A lone aspartate carries the only charge in a largely nonpolar patch on the target, a STAS/SEC14 domain-containing protein from Gammaproteobacteria. The binder facing it is an 80-residue minibinder with two helices. All structures and binding outcomes here are computer predictions, not measurements.

Target sequence: MPMPVVTRVHPEENIIVHRATGQLEIDDITRAFDNAMADPDFRPGMNSLWDLRNAAVHSSPDKLQELVTHVALSRDRRGTRYRLAIVAQDSVLLMLADIFKALTGPLSFEVRIFRDDDEAWNWLRQGSTSAA

Starting binder: DELRRLRRILRELEEQIKNLERLIRRLKDFLKSDGDDNKETIKEWFEFLKRVVRRKRRRRQRVEEDLDLEELRALRRRRP

The two are predicted to dock like this:
């Protein structure tokens, strides 16, 4: 059985890392999002990385909208003014990430999509010390 | 100030609509160039995004109406 998302909270870097492998449903992403906030090292407004290079995400529009709504309703607990990097290479997954970015445009965090892991980390570290 | 608030909301809605319309155009391009395996999925997402845009356009219209009314109220406050 695949272990779909592994989440690590790094308070020293002000970054949450989600690493996904295998076949994912949106509920796996929602669970990982919630698990990060339950971590004792979590602080509201931490930046996050979603490394999806080794994953396939299966979603209907309704399921993606449910995730967006869940993130919006989590504002007080998750925090605001943070950076969310998505790393993906698959064309369908890149499309879904773009849709997620557009749907979350009204929310108080910034989404960027990368094909390269190093660029994502550079962007997240660039904001970590000034965003605290 | 209600005028400033309504103008901000309108700007945000216009940007959201623009971004979604850009995505819809990209999905149309995928439908032209992609294989049969992806077309059904992309069509579902295409129709979904069109519904989202319609809802935001309706909200934009309501905000435009509210802005027009508030501008009239501000003008009336300046008349003797």
């Amino acid at each position: 059985m695949p272990m779909p998302v592994v989440t690590r909270v790094h308070p020293e870097e002000n970054i949450i890392v989600h690493r996904a492998t295998g076949q994912l449903e949106i509920d796996d992403i929602t669970r990982a999002f919630d698990n990060a906030m339950a971590d004792p090292d979590f602080r509201p407004g931490m930046n996050s990385l979603w490394d999806l290079r080794n994953a396939a995400v299966h979603s209907s529009p309704d399921k993606l909208q449910e995730l967006v709504t869940h993130v919006a309703l989590s504002r007080d607990r998750r925090g605001t003014r943070y950076r969310l990097a998505i790393v993906a290479q698959d064309s369908v997954l890149l499309m879904l990430a773009d849709i997620f970015k557009a749907l979350t445009g009204p929310l108080s965090f910034e989404v960027r999509i990368f094909r390269d892991d190093d660029e994502a980390w550079n962007w997240l570290r660039q904001g970590s010390t000034s965003a605290a | 100030d209600e005028l400033r608030r309504l103008r901000r909301i309108l700007r945000e809605l216009e940007e959201q609509i623009k971004n979604l319309e850009r995505l819809i155009r990209r999905l149309k391009d995928f439908l032209k160039s992609d294989g049969d395996d992806n077309k059904e999925t992309i069509k579902e997402w295409f129709e979904f995004l069109k519904r989202v845009v319609r809802r935001k356009r309706r909200r934009r219209q309501r905000v435009e109406e509210d802005l027009d009314l508030e501008e009239l109220r501000a003008l009336r406050r300046r008349r003797p």

That aspartate, the target's Asp98, lies in a helical stretch with Met95, Leu96, Ile99, Ala102 and Leu103, followed by Pro106 in a loop. Target residues Ser59, Ser60, Pro61 and Leu64 form another side of the site. Each mutant is compared with the parent, meaning the best binder so far.

Q: Lys56, on the binder's second helix, only grazes the target's Pro106. What does K56Q do?

A: The mutant is predicted to bind more tightly and becomes the parent. Gln56 makes no lasting contact, but the binder's Gln16 gains a hydrogen bond to the backbone of target Ala102, and its Arg26 now touches target Met95. Any benefit therefore seems indirect.

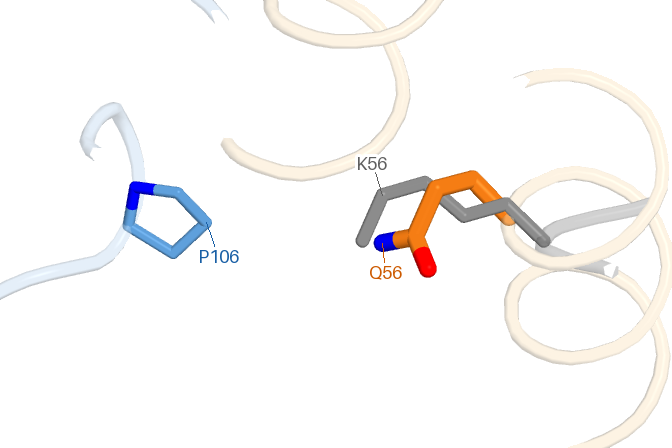
K56Q near target Pro106, with the old side chain in gray, the new one in orange and target residues in blue. Each close-up shows one of several predicted models, with close polar atoms joined by dashes; the text goes by what most predictions agree on, which may be fewer bonds.

Q: The binder's Trp45, also on the second helix, rests against target Ser59, Ser60, Pro61, Leu64, Leu96 and Ile99. How does W45V fare?

A: It is predicted to destabilize the complex severely, and no reliable binding arrangement emerges. Valine is probably too short to fill this pocket.

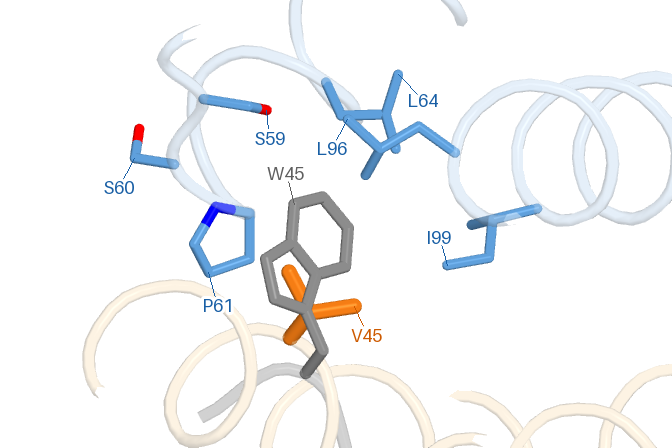
W45V with target Ser59, Ser60, Pro61, Leu64, Leu96 and Ile99.

Q: With Trp45 in that same pocket, what follows from W45F?

A: Predicted binding is improved, and Phe45 is carried forward. It keeps all of tryptophan's partners, while the binder's Asn38 reaches target Val92 and its Arg26 leaves target Met95. The smaller ring may fill the pocket more comfortably.

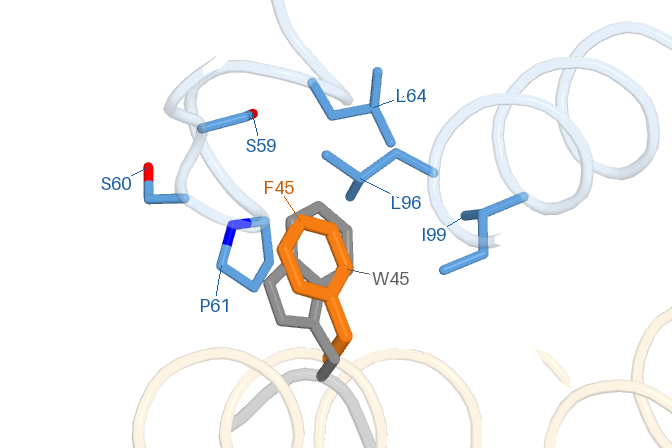
W45F with target Ser59, Ser60, Pro61, Leu64, Leu96 and Ile99.

Q: On the binder's first helix, Gln16 hydrogen-bonds to the backbone of target Ala102 and lies against Pro106. What is the effect of Q16H?

A: This mutant is predicted to bind more weakly. His16 only brushes those target residues, and the hydrogen bond is gone. In this parent, the rigid ring may be poorly placed to reach the backbone.

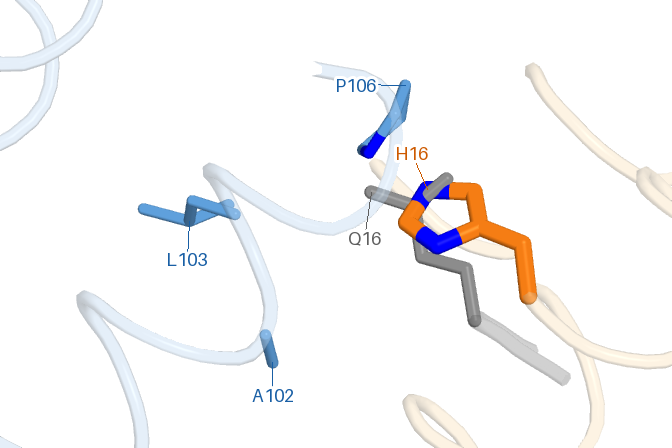
Q16H with target Ala102, Leu103 and Pro106.

Q: Leu23, on the binder's first helix, contacts target Asp98 and Ile99. What happens with L23F?

A: The mutation is predicted to be strongly deleterious. Phe23 keeps those contacts and adds target Met95, which the binder's Phe45 also picks up and its Phe30 loses. The ring likely crowds a tight space, so extra contacts need not mean a better fit.

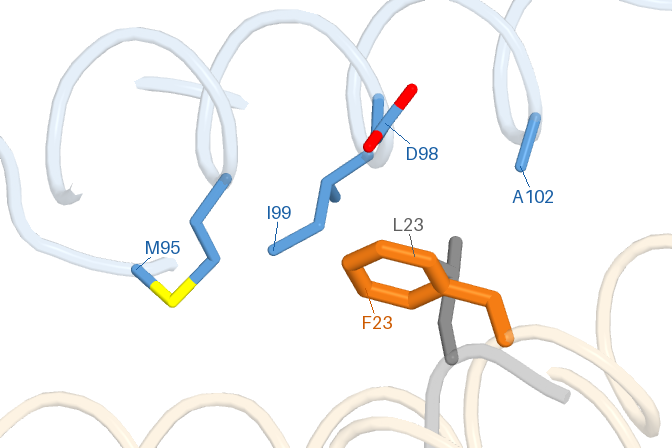
L23F with target Met95, Asp98, Ile99 and Ala102.

Q: The binder's Glu44, on the second helix, leans on target Pro61. Does E44A matter?

A: Predicted binding is essentially unchanged, and the parent keeps Glu44. Alanine still touches the proline, suggesting that this contact needs neither a charge nor a long side chain.

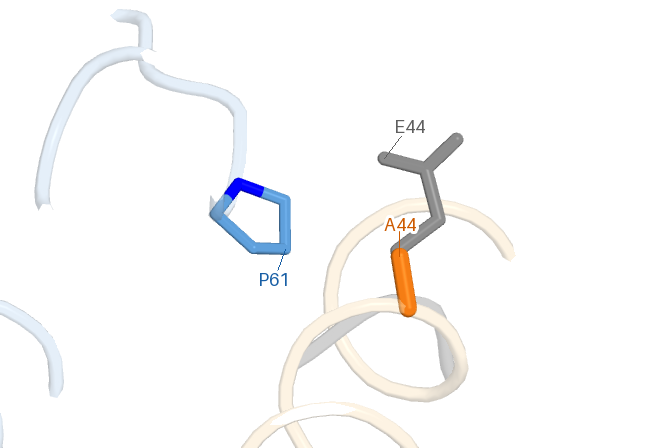
E44A beside target Pro61.

Q: The binder's Phe45 occupies the pocket running from target Ser59 to Ile99. What about F45M?

A: It is predicted to impair binding. Met45 holds on to target Pro61, Leu64 and Ile99 but loses Ser59, Ser60 and Leu96. A slim, flexible chain apparently covers the pocket less fully than a flat ring.

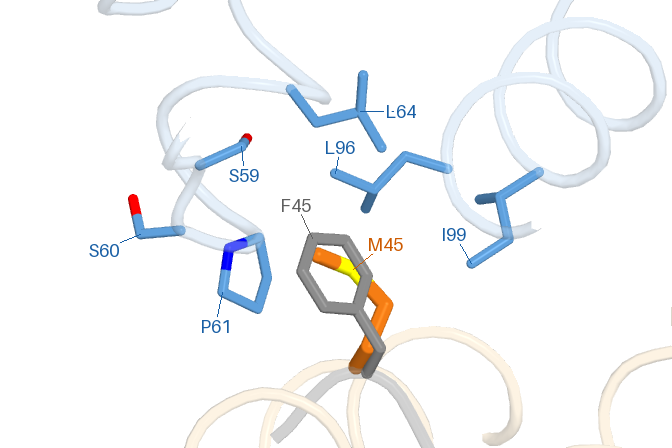
F45M with target Ser59, Ser60, Pro61, Leu64, Leu96 and Ile99.

Q: On the binder's first helix, Arg26 forms a salt bridge with target Asp98. Its Lys32 and Leu75 make no stable contact. How does R26D/K32R/L75A compare?

A: The combination is predicted to be neutral and is not kept. None of the new residues engages the target, and the binder's Phe30 slips off target Met95. The salt bridge may be worth little, though the other mutations could mask its loss.

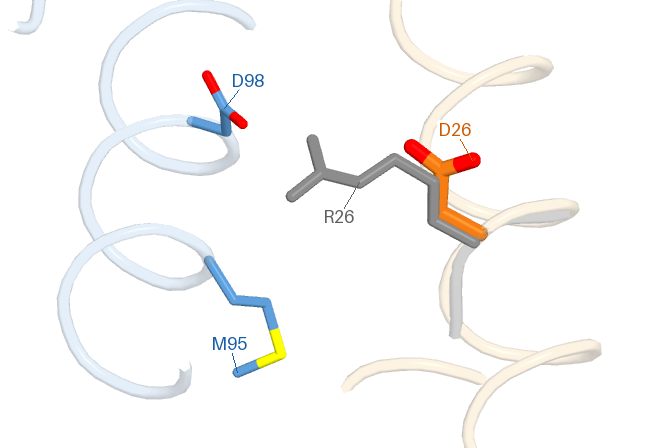
R26D with target Met95 and Asp98.

Q: Back in the pocket, where the binder's Phe45 meets target residues including Pro61, Leu64 and Ile99, what does F45T do?

A: Predicted binding is sharply reduced, with no trustworthy placement of the binder. Threonine is short and branched like valine, and presumably leaves the same space empty.

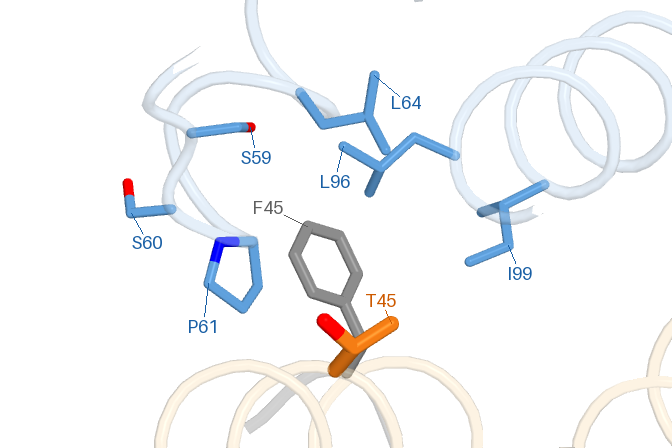
F45T with target Ser59, Ser60, Pro61, Leu64, Leu96 and Ile99.

Q: The binder's Gln16 touches target Pro106 and bonds to the Ala102 backbone. What comes of Q16I?

A: The mutation is predicted to destabilize the complex. Ile16 still meets Pro106, but its side chain cannot hydrogen-bond, and the binder's Leu20 loses target Ala102. As with histidine, weaker predicted binding accompanies loss of the backbone bond, which suggests that the bond matters.

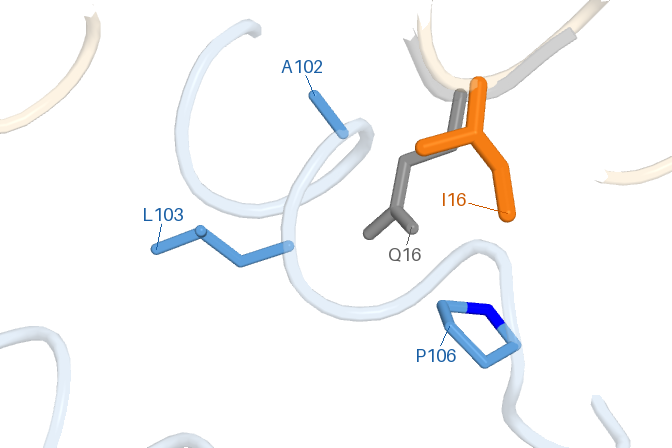
Q16I with target Ala102, Leu103 and Pro106.

Q: What does R26D do by itself, given that the binder's Arg26 pairs with target Asp98?

A: It is predicted to be neutral, so Arg26 stays. Asp26 has no lasting target contact. The salt bridge appears dispensable, perhaps because water competes well for these charges.

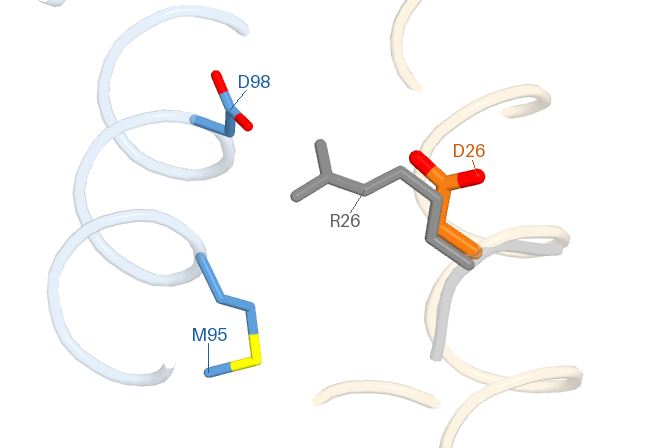
R26D with target Met95 and Asp98.

Q: Leu20, on the binder's first helix, sits against target Ala102. How does L20F fare?

A: The mutant is predicted to bind about as well as the parent, which is retained. Phe20 extends to target Leu103 while keeping Ala102, but the binder's Gln16 loses its backbone hydrogen bond. Gain and loss may cancel.

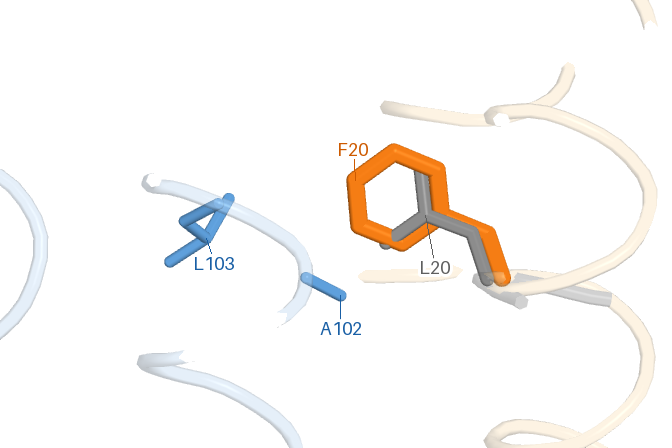
L20F with target Ala102 and Leu103.

Q: The binder's Phe45 lies among target Pro61, Leu64, Leu96, Ile99 and the nearby serines. What is the result of F45K?

A: Far weaker binding is predicted. The binder shifts, leaving Lys45 outside the pocket against target Val92 and Met95. Its first helix makes new contacts with target Leu103 and Pro106, but the bond to Ala102 disappears, along with the contacts of binder Phe30 and Asn38. Burying a charge in this pocket is probably too costly.

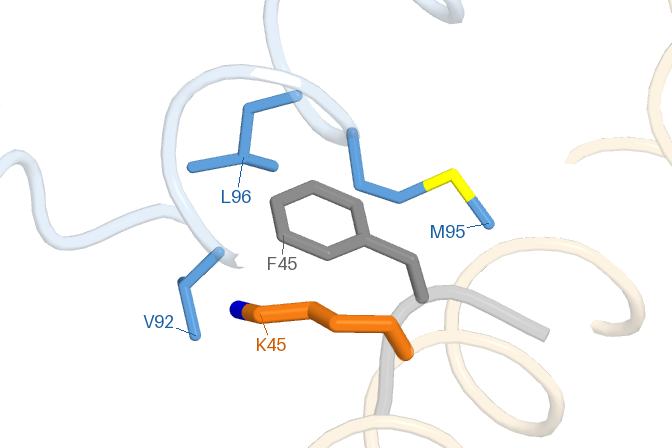
F45K with target Val92, Met95 and Leu96, the old binder overlaid on the new pose.

Q: Along the binder's first helix, Gln16 engages target Ala102 and Pro106, Leu23 touches Asp98 and Ile99, and Phe30 touches Met95. What does Q16H/L23V/F30M do?

A: Together the mutations are predicted to stabilize the complex, and this mutant becomes the parent. His16 now makes the hydrogen bond to the Ala102 backbone and contacts target Leu103 and Pro106. Val23 keeps only Ile99, and Met30 stays on Met95. Since Q16H alone is predicted to be deleterious, context matters: slimmer side chains at 23 and 30 may let the helix settle where histidine can reach. No single mutation can be given the credit.

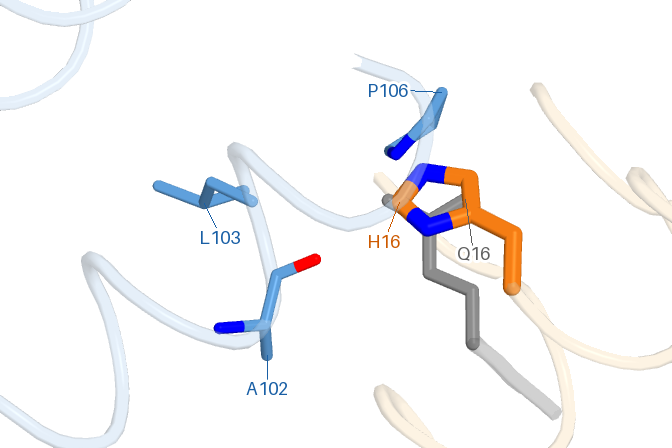
Q16H with target Ala102, Leu103 and Pro106.

Q: The binder's Glu15, Arg55 and Ala74 have no persistent target contacts. What is the effect of E15Q/R55Q/A74V?

A: Predicted binding stays about level, and the parent stands. The replacements also make no stable contact, which likely explains the result.

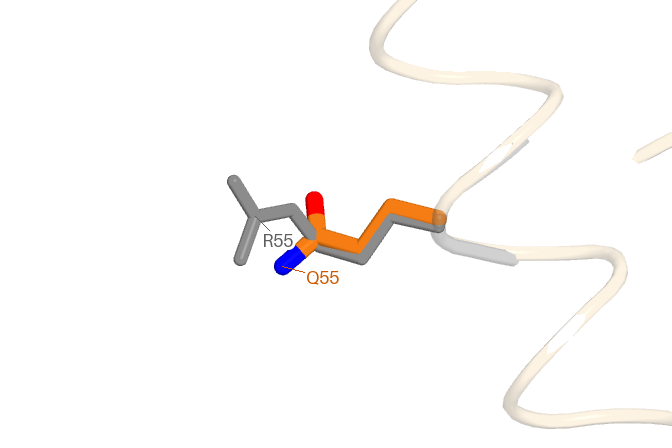
R55Q, with no target residue close enough to be drawn.

Q: Ile17, on the binder's first helix, does not engage the target. What follows from I17V?

A: It is predicted to be neutral and is not adopted. Val17 also stays clear of the target. The binder's Arg22 gains a salt bridge to target Asp98, again suggesting that pairing with this charge adds little.

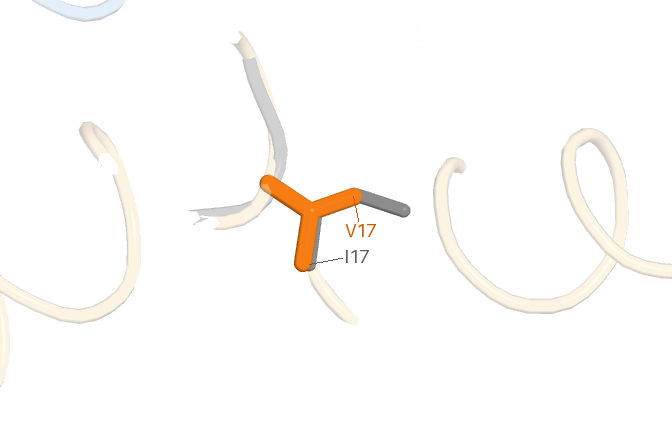
I17V, with no target residue close enough to be drawn.

The best design overall carries Q16H/L23V/F30M/W45F/K56Q. It is predicted to bind much more tightly than the starting binder, and its interface is modelled with confidence.

Final binder: DELRRLRRILRELEEHIKNLERVIRRLKDMLKSDGDDNKETIKEFFEFLKRVVRRQRRRRQRVEEDLDLEELRALRRRRP

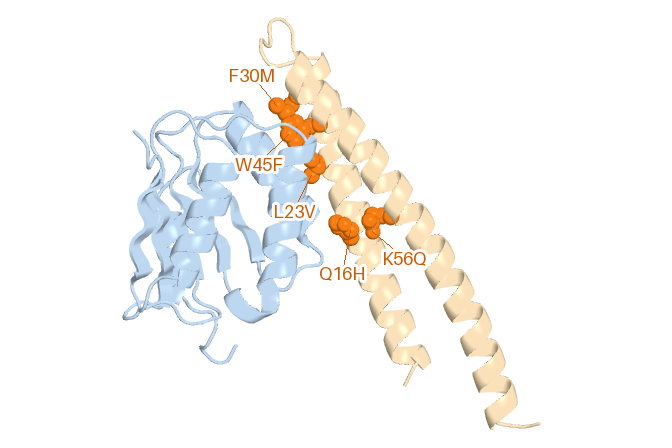
The final complex, with the target in pale blue, the binder in pale orange and side chains that differ from the start as orange spheres.

The predictions favor an aromatic ring at binder position 45, phenylalanine above tryptophan, filling the pocket around target Pro61, Leu64, Leu96 and Ile99. At binder position 16 they favor a side chain that hydrogen-bonds to the target's Ala102 backbone: glutamine, or histidine when accompanied by Val23 and Met30. Position 23 suits a modest aliphatic residue against target Ile99. The binder's Leu20, Leu27, Met30, Ile42, Phe48, Leu49 and Val52 complete the nonpolar face, though most are untested individually.

The predictions disfavor short, flexible or charged residues at 45, a bulky ring at 23, and loss of the backbone bond at 16. Salt bridges to the target's conspicuous Asp98 appear optional.